Biochemist: How does a binder cover greasy strands while accommodating the charged side chains among and around them? That is the problem facing a 90-residue minibinder against the DUF6314 domain-containing protein of Avrilella dinanensis.

Target: MKNSKDFFAGRWHFTRKIYHAETLYAQGEGEAVFMPSESDNKLIYNESGFIILAENQKQLPFHRSFLYGFEQEKITVFFNDGMDKGKLYQQYIYDKEKQLIQSVCEHLCVADGYDGKYFLTDGNSFRLETRIQGPKKDMFIHTFFRRI

Starting binder: MDKVEILKEGNEAVIRISNTDGSPLGIDVAIRVDKDGNATVSPSSRNPELQYASYELKHLEDGRIALVIDTPDGITEHVFRIDDVLKLLR

Predicted structure:
Amino acid sequence: MKNSKDFFAGRWHFTRKIYHAETLYAQGEGEAVFMPSESDNKLIYNESGFIILAENQKQLPFHRSFLYGFEQEKITVFFNDGMDKGKLYQQYIYDKEKQLIQSVCEHLCVADGYDGKYFLTDGNSFRLETRIQGPKKDMFIHTFFRRI
Amino acid sequence: MDKVEILKEGNEAVIRISNTDGSPLGIDVAIRVDKDGNATVSPSSRNPELQYASYELKHLEDGRIALVIDTPDGITEHVFRIDDVLKLLR
């Protein structure tokens, strides 16, 4: 029986494609790690890498940190960087039958129109799809993770 | 067009700079200035998939601070006089 915390724990290489209004805007790659924390039900997530803009090939580095909390089928993600550190980012529900982790639309914690899905394909890879829709946003972000 | 707001939060003056009009990977960043004129920069954590920018805060010799922002849309610079910002703290 797979525990979702145990699945995510470890180091991952990822590739990322960012679309704006269905047009490729940027793509990139990086590394992520879900590290053990003092709490048994939490992992500290750190990612770093770069994106390359499709239009002009400009390269921009990035770093992000989140705190993941795992409780039964619920996964709760908090910001762990920047000015909103400690605030709720998103909640997800794990559907073990579908091998899908999907955001809960009822929580408007940070961004309106946020929809996130983790597709758990096998023990060594997963795909994260994020759609962001708002007054000035129409973004789709596809991130593919492979275990290192 | 970058939007610039200056407000007081506790014992600090906060300069908020935001712009999402020109790029889907917009900016949202705060500069916090304490009563002694020490300044730090903190990008917004909101919309983490959209925060691909770098920020450099410089203290200039004449009592100004400059924030250089390198974004998908290019490089911009915002300059503030510390004395003007600190007027919010009395």
């Amino acid at each position: 029986m797979k525990n979702s915390k145990d699945f995510f724990a470890g180091r991952w290489h990822f590739t990322r494609k960012i679309y704006h209004a269905e047009t490729l805007y940027a793509q990139g790659e990086g590394e992520a790690v879900f590290m053990p924390s003092e709490s048994d039900n939490k992992l500290i997530y750190n990612e770093s890498g770069f994106i390359i803009l499709a239009e002009n090939q400009k390269q921009l580095p990035f770093h992000r940190s989140f705190l993941y909390g795992f409780e039964q089928e619920k996964i709760t993600v908090f910001f762990n960087d920047g000015m909103d550190k400690g605030k709720l980012y998103q909640q997800y529900i794990y559907d073990k039958e579908k091998q899908l982790i999907q955001s809960v639309c009822e929580h408007l914690c940070v961004a309106d129109g946020y929809d996130g899905k983790y597709f758990l394909t096998d023990g060594n890879s997963f795909r994260l799809e994020t759609r962001i829709q708002g007054p000035k946003k129409d973004m789709f972000i596809h991130t593919f993770f492979r275990r290192i | 067009m970058d939007k610039v707001e200056i407000l007081k939060e506790g014992n600090e003056a906060v300069i908020r700079i935001s712009n999402t009009d020109g790029s889907p990977l917009g900016i949202d960043v705060a500069i916090r200035v304490d009563k002694d004129g020490n300044a730090t920069v903190s990008p917004s954590s909101r919309n983490p998939e959209l925060q691909y920018a770098s920020y450099e805060l410089k203290h200039l010799e004449d009592g100004r601070i400059a924030l250089v922002i390198d974004t998908p849309d290019g490089i911009t610079e915002h300059v503030f006089r510390i004395d003007d910002v600190l007027k919010l703290l009395r």

Structural biologist: All structures and shifts in binding here are computed, with no experimental confirmation. Each binder mutant is compared with the template, the best design so far.

Biochemist: What does T20S+P48V+L50V do?

Structural biologist: It is predicted to weaken binding, and cannot be placed reliably. The binder's loop residue Pro48 originally sits against target Phe79 and Tyr89, and its Leu50 against target Ile132 and Met139. Branched valines may fit these surfaces poorly.

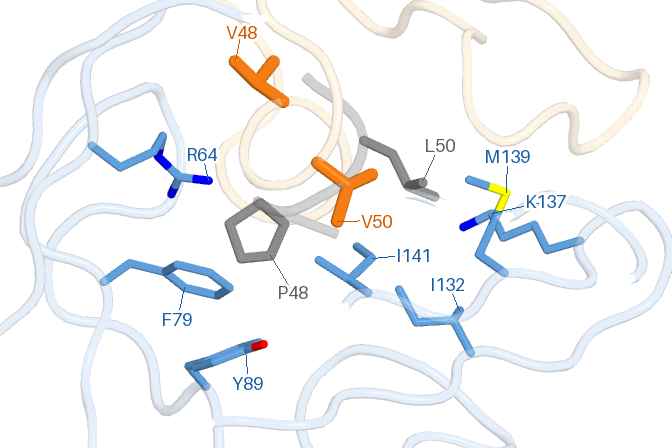
P48V+L50V overlaid on the template's pose, with old side chains gray, new ones orange, and target residues including Phe79, Tyr89 and Ile132 blue. Throughout, dashed lines are the polar contacts of just the one model drawn; the text counts only contacts that most of the models share.

Biochemist: And L7F+P72V?

Structural biologist: A predicted gain, making this the template. On the binder's first strand, Phe7 reaches target Met83, which leucine does not steadily touch. Its Val72 keeps proline's contacts with target Leu53 and Leu60. Extra nonpolar burial may help, though neither substitution is isolated.

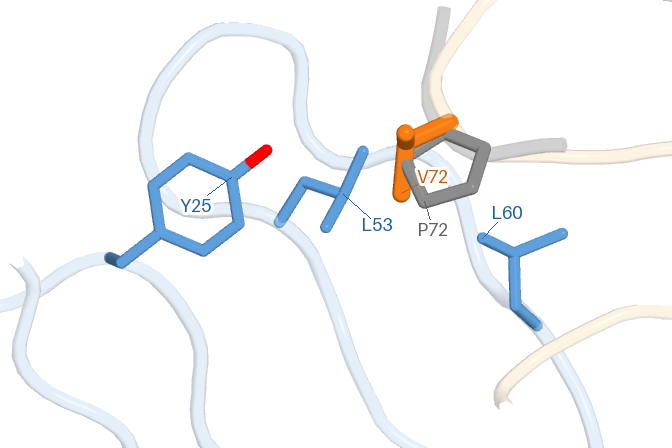
P72V beside target Leu53 and Leu60.

Biochemist: What about S42A+S45Y+L50I+Y52F?

Structural biologist: A large predicted loss, with no dependable complex. Tyrosine may crowd the space binder Ser45 occupies beside target Phe79 and Asp84. Phenylalanine also lacks the hydroxyl with which binder Tyr52 bonds to target Arg16.

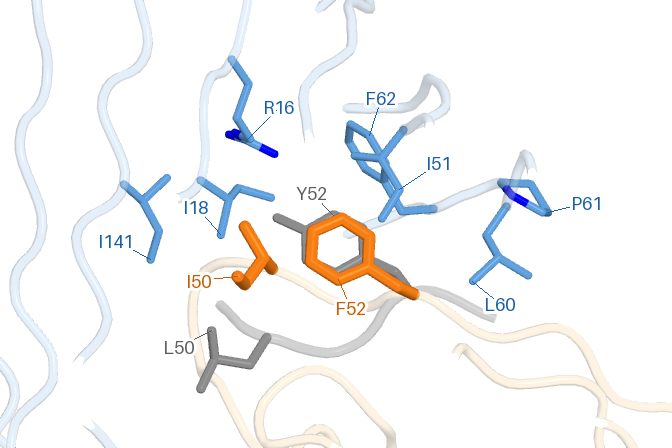
Y52F+L50I with target Arg16, Ile18, Phe62 and Ile141.

Biochemist: How does V14T+D21S+R32M+P43V fare?

Structural biologist: It is expected to be a much weaker binder, and its placement is uncertain. Threonine adds polarity where binder Val14 meets target Met83, and losing the binder's Pro43 may loosen its fourth strand.

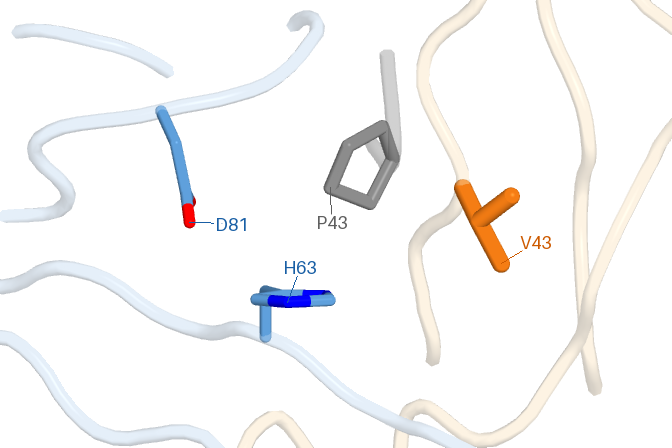
P43V near target His63 and Asp81.

Biochemist: And D28N+N47D?

Structural biologist: This pair is predicted to weaken binding. Binder position 28 makes no steady contact, while its Asp47 gains a hydrogen bond to target Tyr114 and a salt bridge to Lys137. Those favorable contacts do not explain the loss.

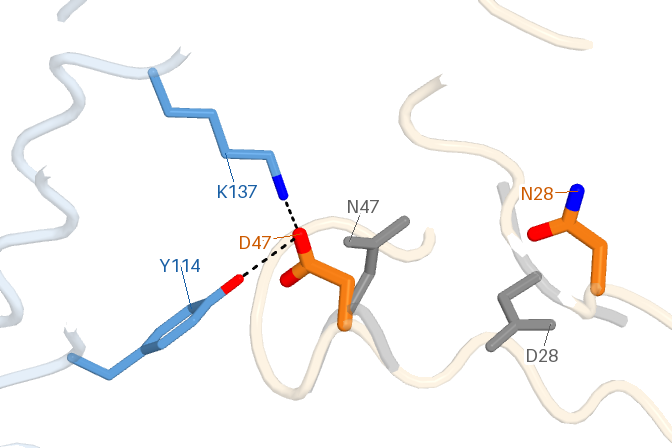
N47D+D28N with target Tyr114 and Lys137.

Biochemist: What of S45N+R46K+N47D?

Structural biologist: A predicted loss. In this binder loop, Asn45 adds a hydrogen bond to target Arg64, and Lys46 stays against target Cys109. Binder Asp47 pairs with target Lys137 but also approaches Asp112, so repulsion may offset the attraction.

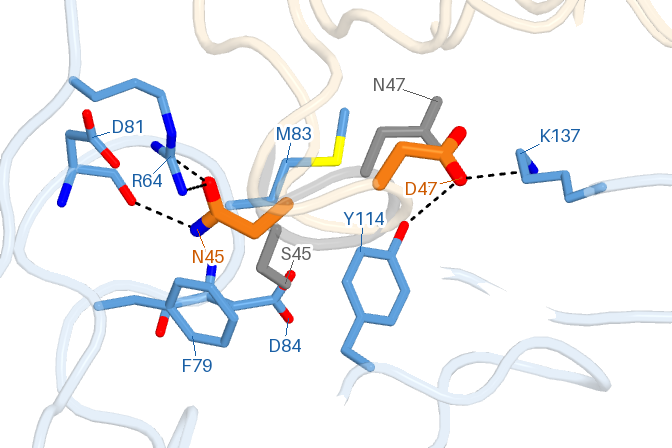
S45N+N47D with target Arg64, Asp84, Tyr114 and Lys137.

Biochemist: And E9D+S45A+R46Q?

Structural biologist: The mutant is expected to bind more weakly. Alanine removes the hydroxyl linking binder Ser45 to target Asp84, and binder Glu49 loses bonds to target Tyr89 and Thr130. New hydrogen bonds from the loop's backbone apparently do not compensate.

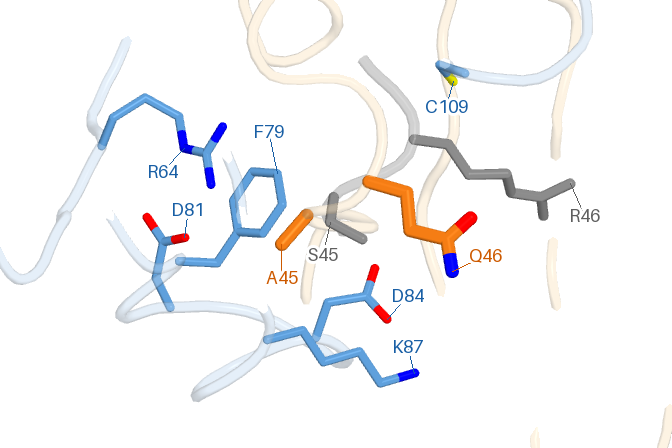
S45A+R46Q near target Phe79, Asp84 and Cys109.

Biochemist: What happens with N11D+R32Q+R46K+T71D?

Structural biologist: It is predicted to strengthen binding and becomes the template. Binder Gln32, on the third strand, settles against target Met83, which arginine only grazes. Binder position 46 moves from target Cys109 to Asp84. The binder's Asp71 keeps its backbone bond to target Lys58, whose charge may suit an acid, while its Asp11 makes no lasting contact. Credit cannot be divided.

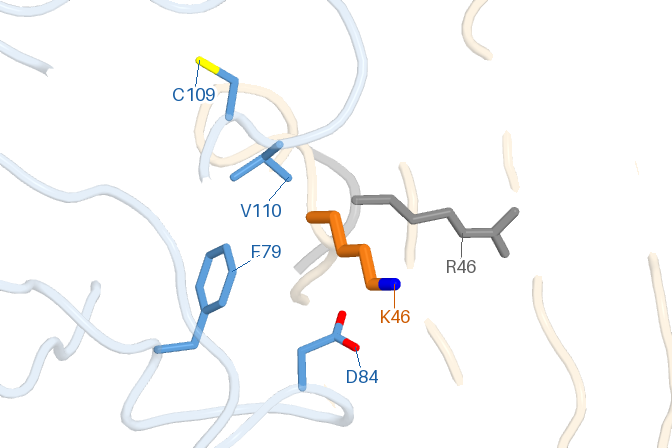
R46K with target Asp84, Cys109 and Val110.

Biochemist: And E9K+L25A?

Structural biologist: A large predicted loss, without a trustworthy binding geometry. Binder Leu25 covers target Ile18, Tyr25 and Met139 from a loop, and alanine is probably too short for that. The charge reversal on the first strand could also contribute.

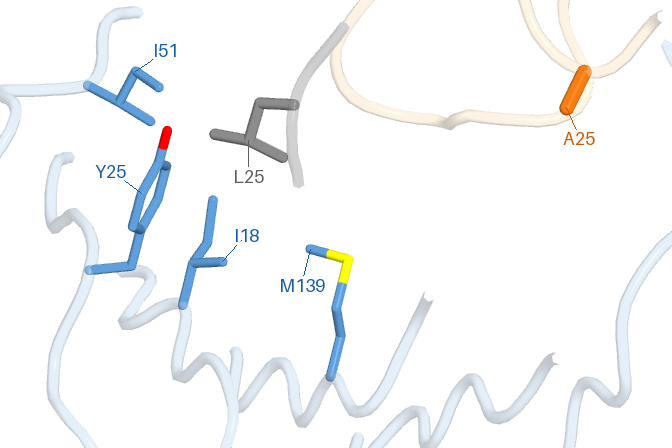
L25A overlaid on the template's pose, beside target Ile18, Tyr25 and Met139.

Biochemist: How about D21P+P24T?

Structural biologist: Binding is predicted to weaken. Binder Pro24 touches target His20, Tyr25 and Met139, whereas threonine retains only Tyr25, suggesting the ring fits better. Binder position 21 skims target Lys136 either way.

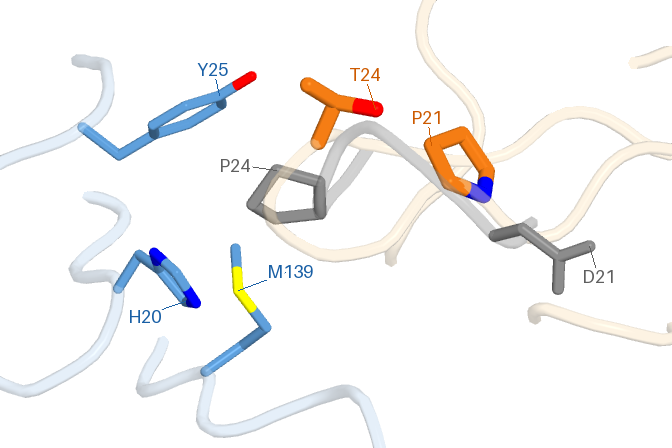
P24T+D21P with target His20, Tyr25 and Met139.

Biochemist: And S23K+V33I+S42G?

Structural biologist: A predicted gain, so all three enter the template. Direct contacts do not explain it: binder Lys23 and Ile33 have no steady partners, and Gly42 touches target Gly82 less than serine does. The binder may settle differently, since its Phe7 and Gln32 gain contacts with target Met83, and its Glu9 pairs with target Lys87.

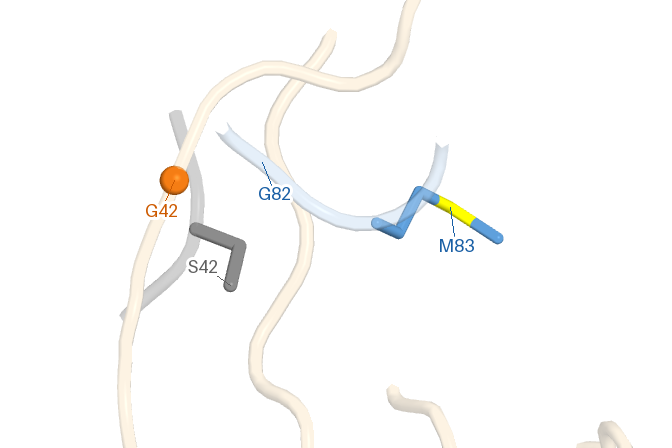
S42G beside target Gly82 and Met83.

Biochemist: What does S45V+D71P do?

Structural biologist: It is predicted to weaken binding sharply, leaving no reliable arrangement. Valine cannot reproduce binder Ser45's side-chain bond to target Asp84, and proline may distort the binder's sixth strand where it bonds to target Lys58.

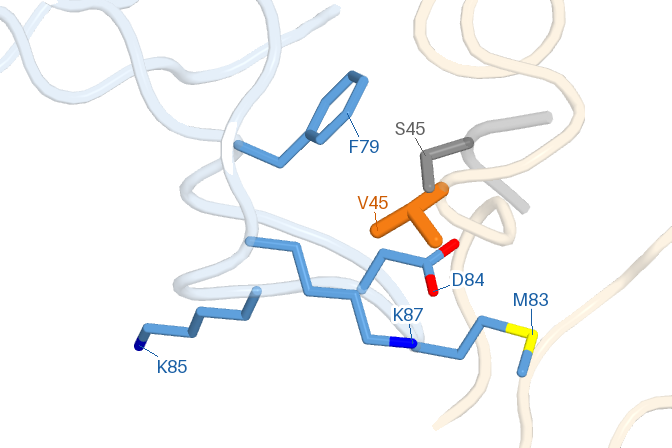
S45V overlaid on the template's pose, near target Phe79 and Asp84.

Biochemist: And R16K+S18E+N47D?

Structural biologist: A weaker binder is expected. On the binder's second strand, Lys16 gains contact with target Met83 and Glu18 finds no partner. Its Asp47 turns a hydrogen bond with target Lys137 into a salt bridge, but lies near target Asp112. That repulsion, and binder Glu9 parting from target Lys87, may contribute.

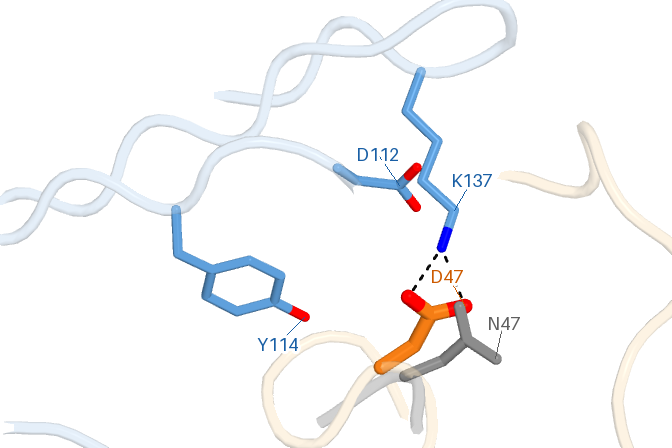
N47D among target Asp112, Tyr114 and Lys137.

Biochemist: What about S45E+E49K?

Structural biologist: A large predicted loss, and no convincing placement. Both substitutions could bring like charges together: binder Glu45 would face target Asp84, and binder Lys49 would replace the acid paired with target Lys137.

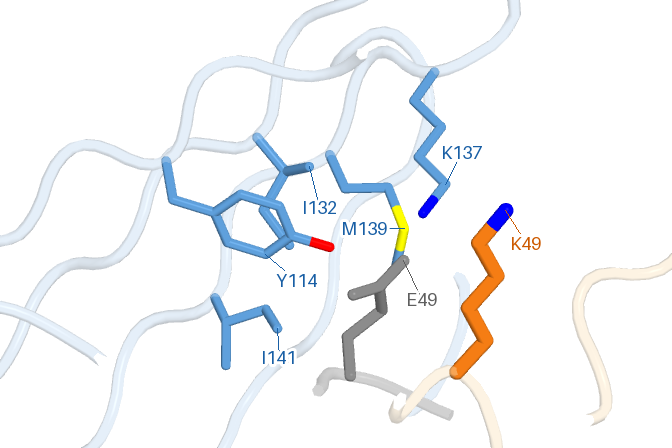
E49K overlaid on the template's pose, with target Tyr114, Ile132 and Lys137.

Biochemist: And S45N+N47D+Q51N?

Structural biologist: Predicted binding is essentially unchanged, so the template stays. Binder position 45 switches its hydrogen bonding from target Asp84 to Arg64. The binder's Asp47 nears target Asp112, and its shorter Asn51 withdraws from target Phe62 and Arg64. New contacts, including binder Glu49 with target Tyr89, may balance the costs.

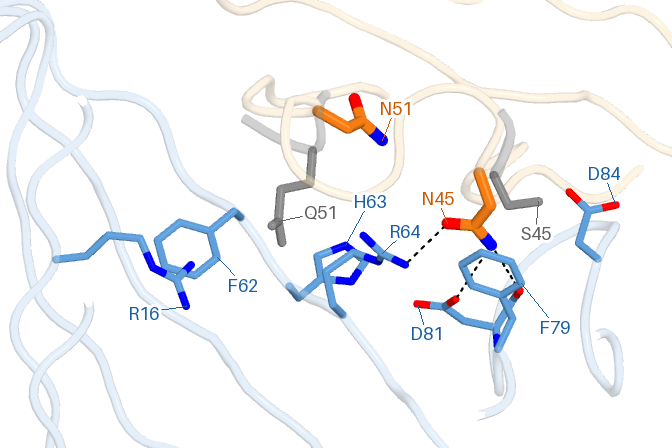
S45N+Q51N with target Phe62, Arg64, Phe79 and Asp84.

Biochemist: How does Q32R+G42S+D71T fare?

Structural biologist: It is expected to be a far weaker binder. Restoring these starting residues costs binder position 32 its bond to the target's Met83 backbone, and binder Glu9 its salt bridge. Contacts at the other two positions persist. The trio evidently matters, though individual shares are unresolved.

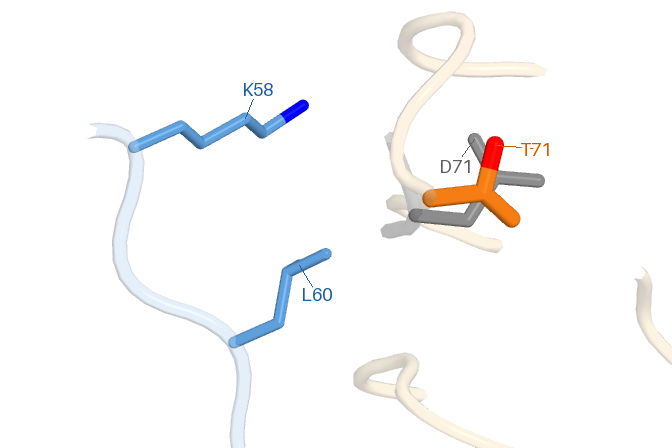
D71T beside target Lys58 and Leu60.

Biochemist: And Q32L+Y52M?

Structural biologist: A large predicted loss. Leucine cannot supply binder Gln32's hydrogen bond and hardly reaches target Met83. Binder Met52 still touches target Ile51 and Phe62, but loses tyrosine's bond to target Arg16 and its contacts with Ile18 and Leu60. Greasiness alone seems insufficient.

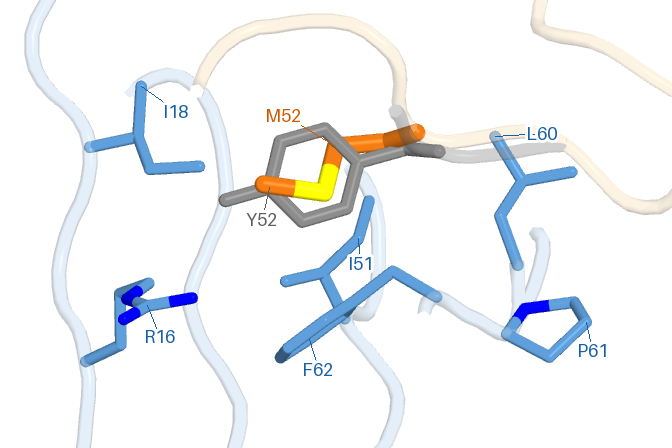
Y52M with target Arg16, Ile18, Ile51 and Phe62.

Biochemist: Which design comes out best?

Structural biologist: The one carrying L7F+N11D+S23K+R32Q+V33I+S42G+R46K+T71D+P72V. It is expected to be a much stronger binder than the start, and its interface is modelled with confidence.

Final binder: MDKVEIFKEGDEAVIRISNTDGKPLGIDVAIQIDKDGNATVGPSSKNPELQYASYELKHLEDGRIALVIDDVDGITEHVFRIDDVLKLLR

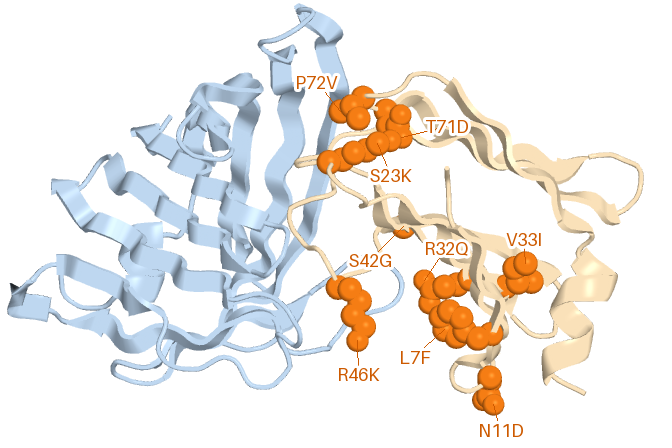
The final complex, with the target pale blue, the binder pale orange, and side chains differing from the start as orange spheres.

Biochemist: What does this target want from a binder?

Structural biologist: The predictions favor nonpolar cover combined with well-placed polar groups, although grouped substitutions make each preference an inference. Target Met83 is surrounded by binder Phe7, Val14 and Ala30, while the binder's Gln32 amide and Pro43 backbone bond to its main chain. Binder Pro24 and Leu25 cover target Tyr25 and Met139, and binder Pro48 meets target Phe79 and Tyr89. Binder Tyr52 offers a ring to target Phe62 and a hydroxyl to target Arg16.

They also favor acids at binder positions 9, 49 and 70, facing target Lys87, Lys137 and Lys58 respectively, and a small polar residue at binder position 45. In the binder, they argue against bulky, branched or acidic residues at 45, trimming Leu25, or stripping the polar groups from Gln32 and Tyr52. Aspartate at 47 never accompanies a predicted gain, even when it forms a salt bridge, so a new charge is best judged against all its neighbors.